# Designing an antibody Fv against a Diversispora ACB domain-containing protein

The target, an ACB domain-containing protein from Diversispora (possibly a single domain of it): MAQDLFKQAGDNFTALVSSANVSNEDQLKAYGWYKQATVGDASSTRPTGLFSKETAKWDAWFERKGKSQDEAKQEYINWVNELRVKYA

The starting Fv, numbered sequentially along each chain: VH: EVQLLESGPELVRLGASVKVSCKASGYIFLYSEFYWVKQSHGKSLEWIGYIFPVLDFTSYNQKFKGKATLTVDKSSSTAFMHLNSLTSEDSAVYYCARGESDEETGRSFDYWGQGTSVTVSS VL: DIVMTQAAPSVPVTPGESVSISCRSSKSLLDSNGKNLLYWFLQRPGQSPQLLIYRASNRASGVPDRFSGSGSGTAFTLRISKVEAEDVGVYYCMQYFELPVTFGGGTKLDVK

Backbone model:
């Protein structure tokens, strides 16, 4: 049940970004929840000496540290639904 | 299944331009970087640059600044590389590759396109 | 730019034997997280490169355990135990410690 909704949220996010100009910040938040849901906690050591995109990706993921993968799946679903309203 | 499908072979004239496409499927296009790699005949691999669609961020090998331009079309899940002012030195096979974010670094180059042969003729 | 050196342009091997391929970097590839940002690829004849090893010692999905990576800092080794005919091709090391991403010159595995 939650896995089906999670997959559907990924498809919905892709469709949304294909039809709307979703901000980088909103997309990074989706990325962060997706990584927490699929992998779990980010590394506790923030990347340094790397490109700013690596830092931004890690920061978005790290903000969700401590949420279980199941909780992160639900948060991802919720966020994508919020984005669909925001960019309606 | 993850696939990267590049556009077909190109035969182009000196001084012209070419645009190579790389269509992604089987994953969420927006969450991975796209890398472009040049391989001249019988030679090693040269990294051209990458684009990360979420940030609209590009980075180029200095050697290819002014030669290559990387873009994406989010609606078609397609990455593009535009090469301008072609010379014989640009004749090569060009690969796109995905920089799937593995859990720690996200720099694996785990899927590659089939390669696009570009031949620059006089 | 970090120069990646594969000193041997080719290595002959008989099927069933083991072989090691060396790669050296002009700068340490050990990041602040304790990870060596060194990658190995195989390019079989007429094919795209295939990821074999990521972060120096981790096998990519579907890669047989006869492939192993080792090393740290500036010196790295890809070992192939019990070489098979399908292992023929050119092996490349790559660093992604810093931009630009750079590759070694390749080592052709010449399976006899």
């Amino acid at each position: 049940m939650a896995q089906d909704l999670f997959k559907q949220a990924g498809d919905n996010f892709t469709a949304l970004v294909s039809s709307a100009n979703v901000s980088n910040e909103d997309q990074l938040k989706a990325y962060g929840w997706y990584k927490q849901a699929t992998v779990g906690d980010a590394s506790s050591t923030r990347p340094t000496g790397l490109f700013s995109k690596e830092t931004a990706k890690w920061d978005a993921w790290f903000e969700r540290k401590g949420k279980s993968q199941d909780e992160a799946k639900q948060e991802y679903i919720n966020w994508v639904n919020e984005l669909r309203v925001k960019y309606a | 299944e993850v696939q990267l499908l590049e556009s077909g072979p190109e035969l182009v004239r000196l001084g012209a331009s070419v645009k190579v496409s790389c269509k992604a499927s089987g994953y969420i296009f927006l969450y991975s970087e796209f890398y472009w790699v040049k391989q001249s005949h019988g030679k090693s691999l040269e990294w051209i640059g990458y684009i990360f669609p979420v940030l609209d961020f590009t980075s180029y090998n200095q050697k290819f600044k002014g030669k290559a331009t990387l873009t994406v079309d989010k609606s078609s899940s397609t990455a593009f590389m535009h090469l301008n002012s072609l010379t014989s030195e640009d004749s090569a096979v060009y690969y796109c590759a995905r920089g799937e974010s593995d859990e720690e670094t996200g720099r694996s180059f785990d899927y590659w396109g089939q390669g696009t042969s570009v031949t620059v003729s006089s | 730019d970090i120069v990646m050196t594969q000193a041997a342009p080719s290595v002959p091997v008989t099927p069933g034997e083991s072989v090691s391929i060396s790669c050296r970097s002009s700068k340490s590839l050990l990041d602040s997280n304790g990870k060596n940002l060194l990658y190995w690829f195989l390019q079989r004849p007429g094919q795209s490169p295939q990821l074999l090893i990521y972060r120096a010692s981790n096998r990519a999905s579907g890669v047989p355990d006869r492939f192993s990576g080792s090393g740290s800092g500036t010196a790295f080794t890809l070992r192939i135990s019990k070489v098979e005919a399908e292992d023929v091709g050119v092996y490349y090391c790559m660093q992604y410690f810093e931009l630009p991403v750079t590759f070694g010159g390749g080592t052709k595995l010449d399976v006899k």

All structures and outcomes described here were computed, and none was measured in an experiment.

## Acidic side chains in CDR-H1 and CDR-H3

The first candidate carried VH E33D, and its predicted affinity held about steady. VH Glu33, in CDR-H1, had formed salt bridges with target Lys53 and Lys57 while lying near the like charge of Glu54. The shorter aspartate kept only the bridge to Lys57, but no longer crowded Glu54, so loss and relief may have cancelled. The starting design was kept.

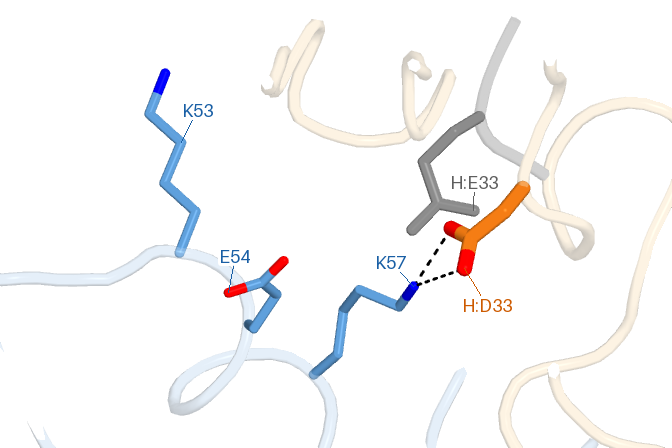
VH E33D beside target Lys53, Glu54 and Lys57, with the old side chain gray, the new one orange and the target's residues blue. In every panel, a dashed line is a polar contact in that particular model; only those that persist from model to model count as bonds in the text.

With the starting design as the baseline, VH E103D left predicted affinity essentially unchanged. Neither acid made a lasting contact with the target from this CDR-H3 position, so shortening it probably had little to disturb. The change was not retained.

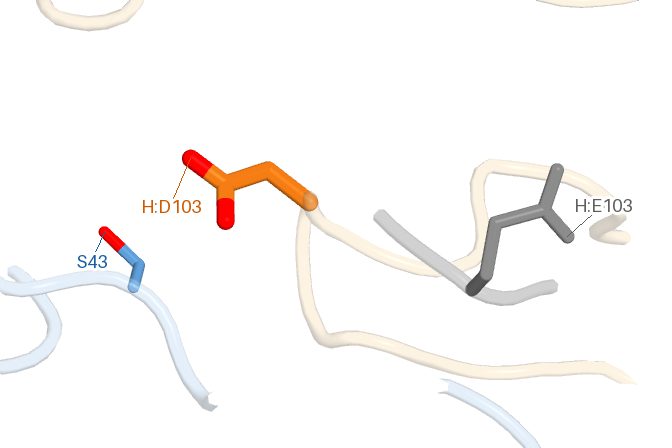
VH E103D near target Ser43, with the old binder laid onto the new pose.

## The aromatic side chains of CDR-H1 and CDR-H2

After VH Y31F and F52W together, predicted affinity stood above that of the starting design. VH Tyr31 had rested against target Phe13, Tyr31 and Tyr34 and hydrogen-bonded to Tyr76. Phenylalanine gave up that bond but kept those neighbours and added nonpolar contact with Ala30 and Tyr76.

In CDR-H2, VH Phe52 had lain against target Lys53 and Lys57, whereas the broader tryptophan touched Leu28, Tyr31 and Lys57. VH Ser101 also gained a hydrogen bond to target Lys57. Fuller burial of nonpolar surface was a plausible cause, though neither change could be credited alone. This candidate became the best design so far.

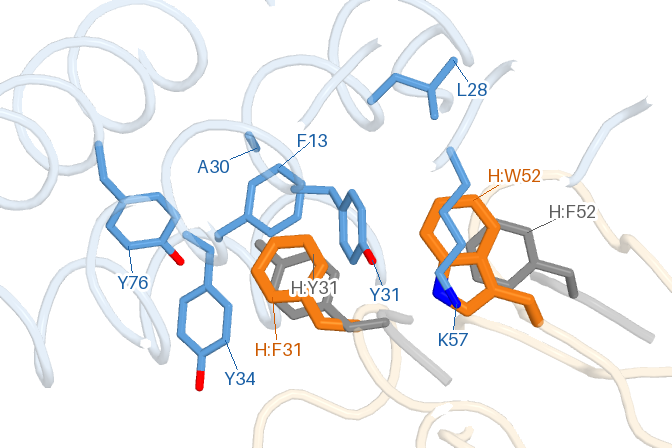
VH Y31F and F52W among target Phe13, Leu28, Ala30, Tyr31, Tyr34, Lys57 and Tyr76.

In the presence of VH F31L and F57I, modelled binding appeared diminished. Leucine at VH 31 reached only target Tyr31 and Tyr34, losing Phe13, Ala30 and Tyr76, while isoleucine at VH 57 touched target Lys53 as phenylalanine had. VH Trp52 also lost target Tyr31, and CDR-H3 lost hydrogen bonds to target Lys57 and Ser43. The contacts cast suspicion on position 31, but this pair could not separate the effects. Both changes were dropped.

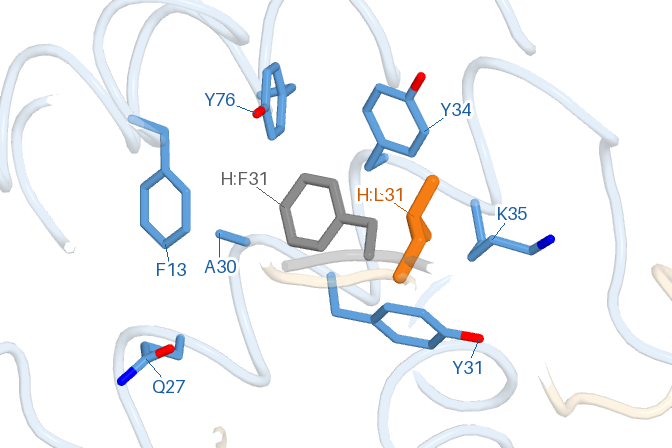
VH F31L with target Phe13, Gln27, Ala30, Tyr31, Tyr34, Lys35 and Tyr76.

The calculations indicated that VH Y50E disfavored complex formation. In the best design so far, VH Tyr50 of CDR-H2 hydrogen-bonded to target Glu54. Glutamate merely grazed target Phe51, and the pose shifted: VL Asn33 and VL Leu99 met target Thr45 and Phe51, respectively, while VH Glu100 lost its salt bridge to target Lys35. Replacing a ring with an acid near another acid may have unsettled the interface.

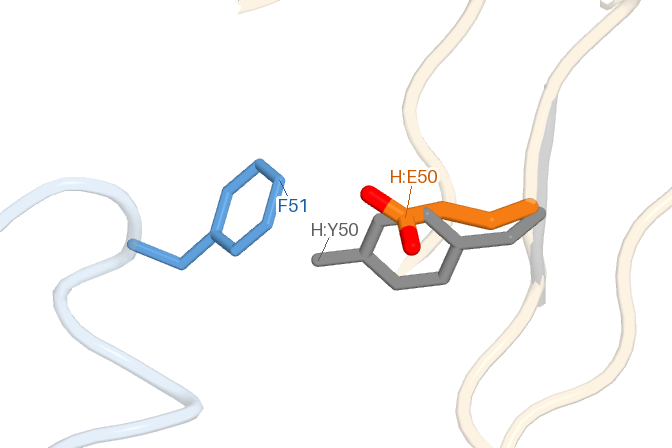
VH Y50E near target Phe51, with the old binder laid onto the new pose.

When the binder carried VH Y50W instead, its predicted affinity fell. Tryptophan leaned on target Lys53 but made no hydrogen bond to Glu54. VH Val54 gained a backbone hydrogen bond to target Gln27, while VH Glu104 lost one to the backbone of target Ser43. The two substitutions suggested that tyrosine's particular size and hydroxyl suited this spot, and it stayed.

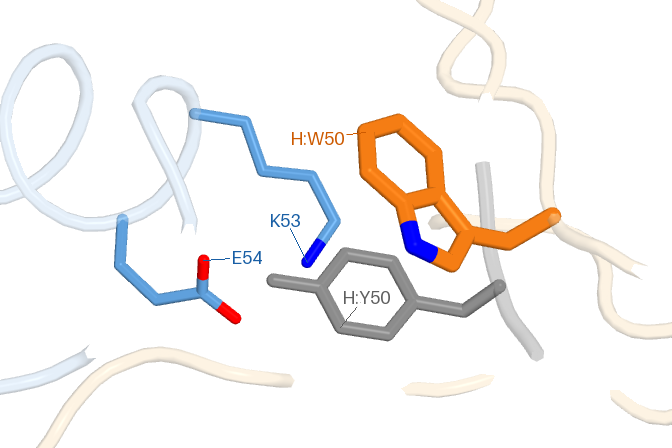
VH Y50W beside target Lys53 and Glu54.

## The surface around target Phe13

Relative to the best design so far, VH V54L raised predicted affinity. Valine at this CDR-H2 position had touched target Gln27 and Leu28. Leucine kept Gln27 and exchanged Leu28 for Phe13, which CDR-H1 also contacted. VH Leu30 gained target Thr14 and VH Leu55 gained target Gln27, although VH Lys74 left target Val17 and VH Ser101 lost its bond to target Lys57. The extra reach probably closed up the nonpolar cluster around Phe13, and the change was carried forward.

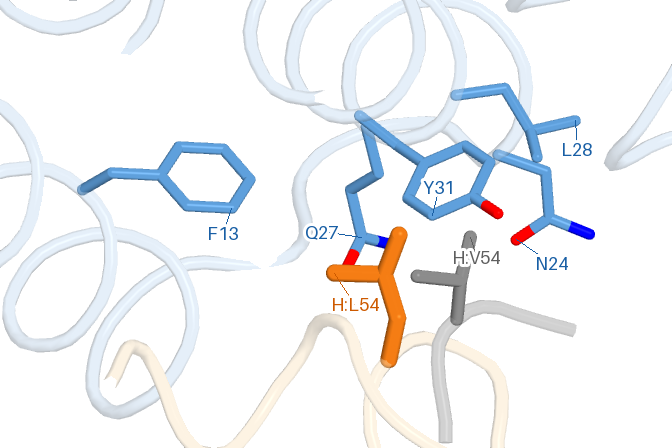
VH V54L with target Phe13, Asn24, Gln27, Leu28 and Tyr31.

Predicted affinity after VH L54Y stood far below that of the best design so far. Tyrosine retained target Gln27 but lost Phe13, and the pose moved. VH Leu30 came away from target Phe13 and Thr14, and VH Phe31 from target Tyr76, despite new contacts elsewhere with target Lys53. The site seemed to have room for leucine but not for a rigid, polar-tipped ring, so leucine remained.

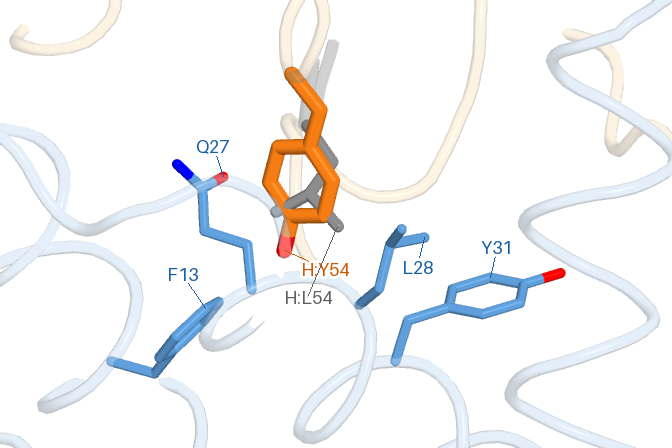
VH L54Y with target Phe13, Gln27, Leu28 and Tyr31.

With VH L30Q and F31M in CDR-H1, modelled binding appeared greatly diminished. VH Leu30 had covered target Phe13, Thr14 and Val17; glutamine lost Val17 but hydrogen-bonded to Thr14. Methionine kept all the neighbours of VH Phe31, and other contacts were both gained and lost. These differences hardly explained so large a drop. Burying a polar amide or giving up a rigid ring could each have been costly, and neither change was kept.

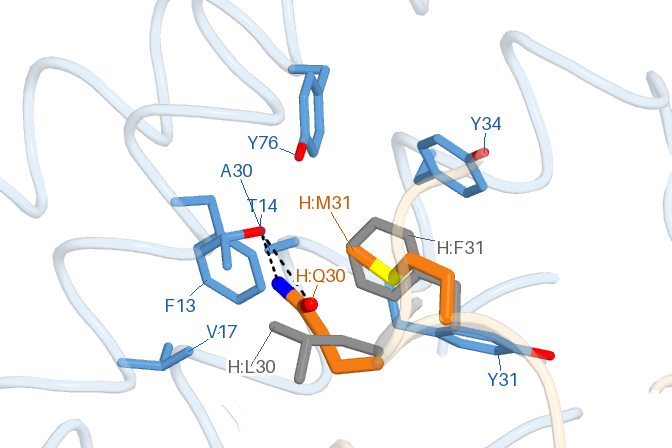
VH L30Q and F31M among target Phe13, Thr14, Val17, Ala30, Tyr31, Tyr34 and Tyr76.

## The margins of the interface

By calculation, VH E104I was roughly neutral toward complex formation. Glutamate at this CDR-H3 position had lain against target Val39 and Trp61, and isoleucine added the loop residues Ala42 and Ser43. The wider contact brought no evident benefit, perhaps because this edge remained exposed to water. Glutamate stayed.

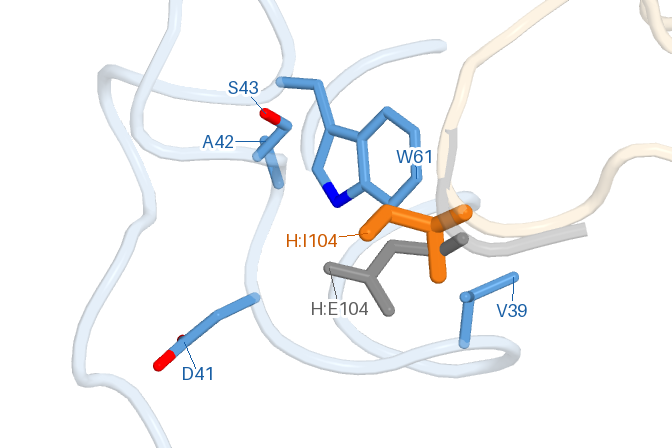
VH E104I with target Val39, Asp41, Ala42, Ser43 and Trp61.

For the candidate carrying VH T58D, predicted affinity held about level. Threonine, in CDR-H2, had only brushed target Lys53, and aspartate made no persistent contact. An acid near a lysine apparently offered little unless the two actually paired, and the change was set aside.

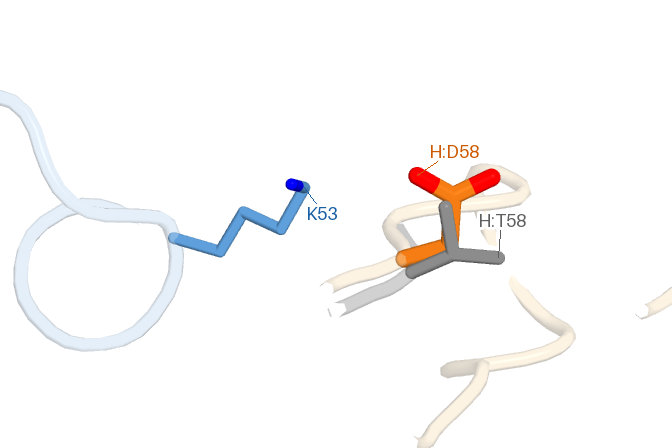
VH T58D near target Lys53.

Against the same baseline, VH L55I lowered predicted affinity. Leucine had stretched from CDR-H2 across target Asn24, Gln27 and Leu28, but isoleucine touched only Asn24. VH Leu54 picked up target Leu28 and Tyr31, while VH Glu103 lost its hold on target Ser43. Branching nearer the backbone probably fitted this helix less well, and leucine was retained.

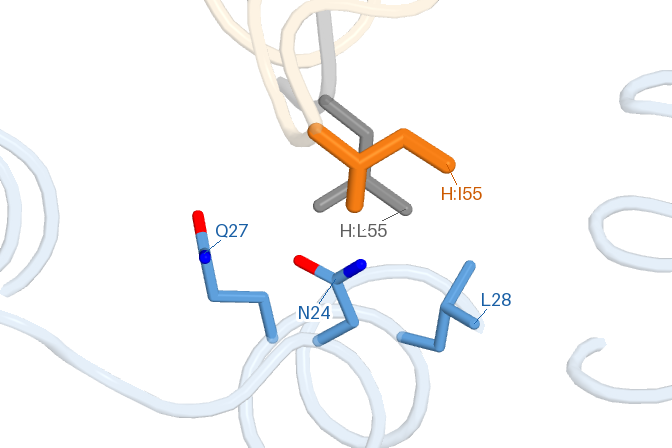
VH L55I with target Asn24, Gln27 and Leu28.

## CDR-H1 at the lysines and the aromatic pocket

VH E33D was tried again, now alongside VH Phe31, Trp52 and Leu54, and predicted affinity stood above that of the best design so far. Here glutamate had bridged only to target Lys57. Aspartate bridged to Lys53 as well, though it remained near Glu54. VH Tyr50 and Trp52 also settled against target Lys53, while VH Tyr50 lost its hydrogen bond to target Glu54 and VH Glu103 left target Ser43.

The previously neutral change was now carried forward. Its value apparently depended on its neighbours, which may have positioned the shorter acid to reach both lysines.

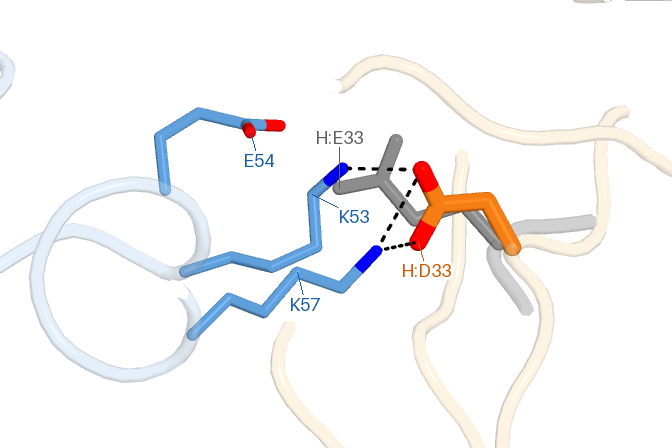
VH E33D beside target Lys53, Glu54 and Lys57.

In the presence of VH D33L, modelled binding appeared weaker. Leucine could form no salt bridges and scarcely reached target Lys57. VH Tyr50 and Trp52 lost target Lys53, and the returning bond from VH Tyr50 to target Glu54 did not seem to compensate. The lysines appeared to need a counter-charge, so aspartate stayed.

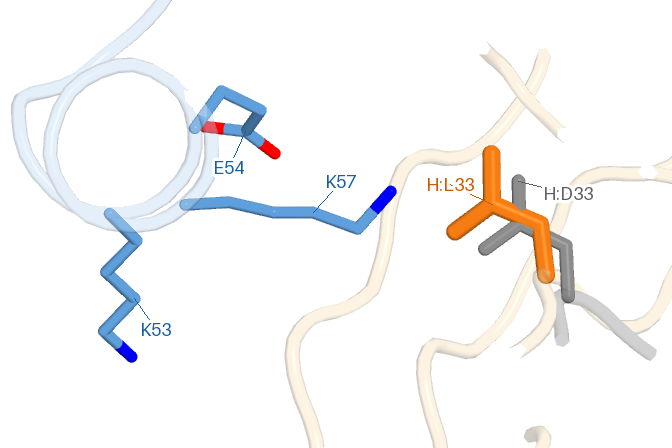
VH D33L beside target Lys53, Glu54 and Lys57.

The calculations indicated that VH F31L alone strongly disfavored complex formation. As before, leucine kept target Tyr31 and Tyr34 but lost Phe13, Ala30 and Tyr76. With no accompanying change, the cost belonged to this position, most likely because leucine underfilled an aromatic pocket. The change was dropped.

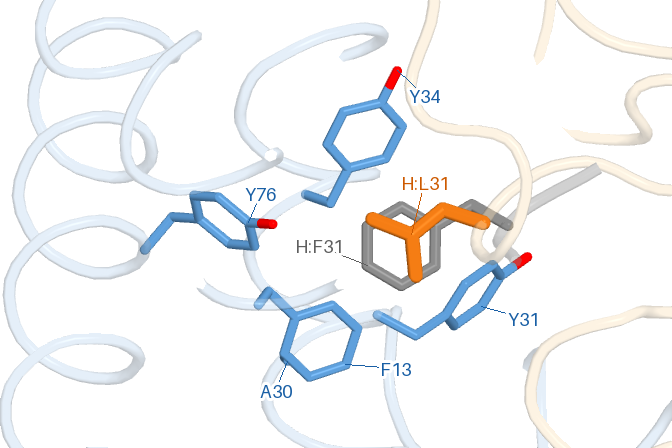
VH F31L among target Phe13, Ala30, Tyr31, Tyr34 and Tyr76.

## What the target asks of a binder

The best design overall carried VH Y31F, E33D, F52W and V54L. It was predicted to bind far better than the starting Fv, with a confidently modelled interface.

Its sequence: VH: EVQLLESGPELVRLGASVKVSCKASGYIFLFSDFYWVKQSHGKSLEWIGYIWPLLDFTSYNQKFKGKATLTVDKSSSTAFMHLNSLTSEDSAVYYCARGESDEETGRSFDYWGQGTSVTVSS VL: DIVMTQAAPSVPVTPGESVSISCRSSKSLLDSNGKNLLYWFLQRPGQSPQLLIYRASNRASGVPDRFSGSGSGTAFTLRISKVEAEDVGVYYCMQYFELPVTFGGGTKLDVK

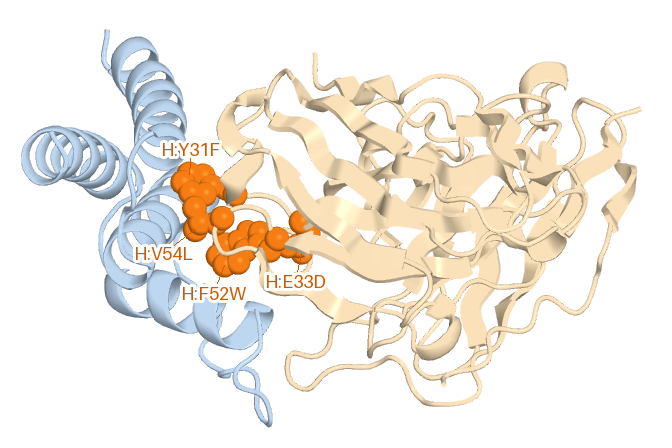
The whole final complex, with the target pale blue, the binder pale orange and the side chains that differ from the start as orange spheres.

The predictions favored a closely fitted nonpolar core. VH Phe31 filled the pocket of target Phe13, Ala30, Tyr31, Tyr34 and Tyr76, and leucines at VH 54 and 55 covered the surface from target Phe13 to Leu28. VH Leu30 and Trp52 flanked this core, though neither was varied alone. Beside it, the predictions favored an acid at VH 33 facing target Lys53 and Lys57, preferably aspartate once the core was in place, and tyrosine at VH 50. CDR-H3 added salt bridges from VH Glu100 and Asp102 to target Lys35, which were never varied, while the changes tried at VH 58, 103 and 104 mattered little.

The predictions argued against leucine at VH 31 or 33, tyrosine at VH 54, isoleucine at VH 55, glutamate or tryptophan at VH 50, and the pairing of VH Gln30 with Met31. Hydrophobicity alone did not suffice in these models: the core called for the matching shape, and the lysines for an opposite charge within reach.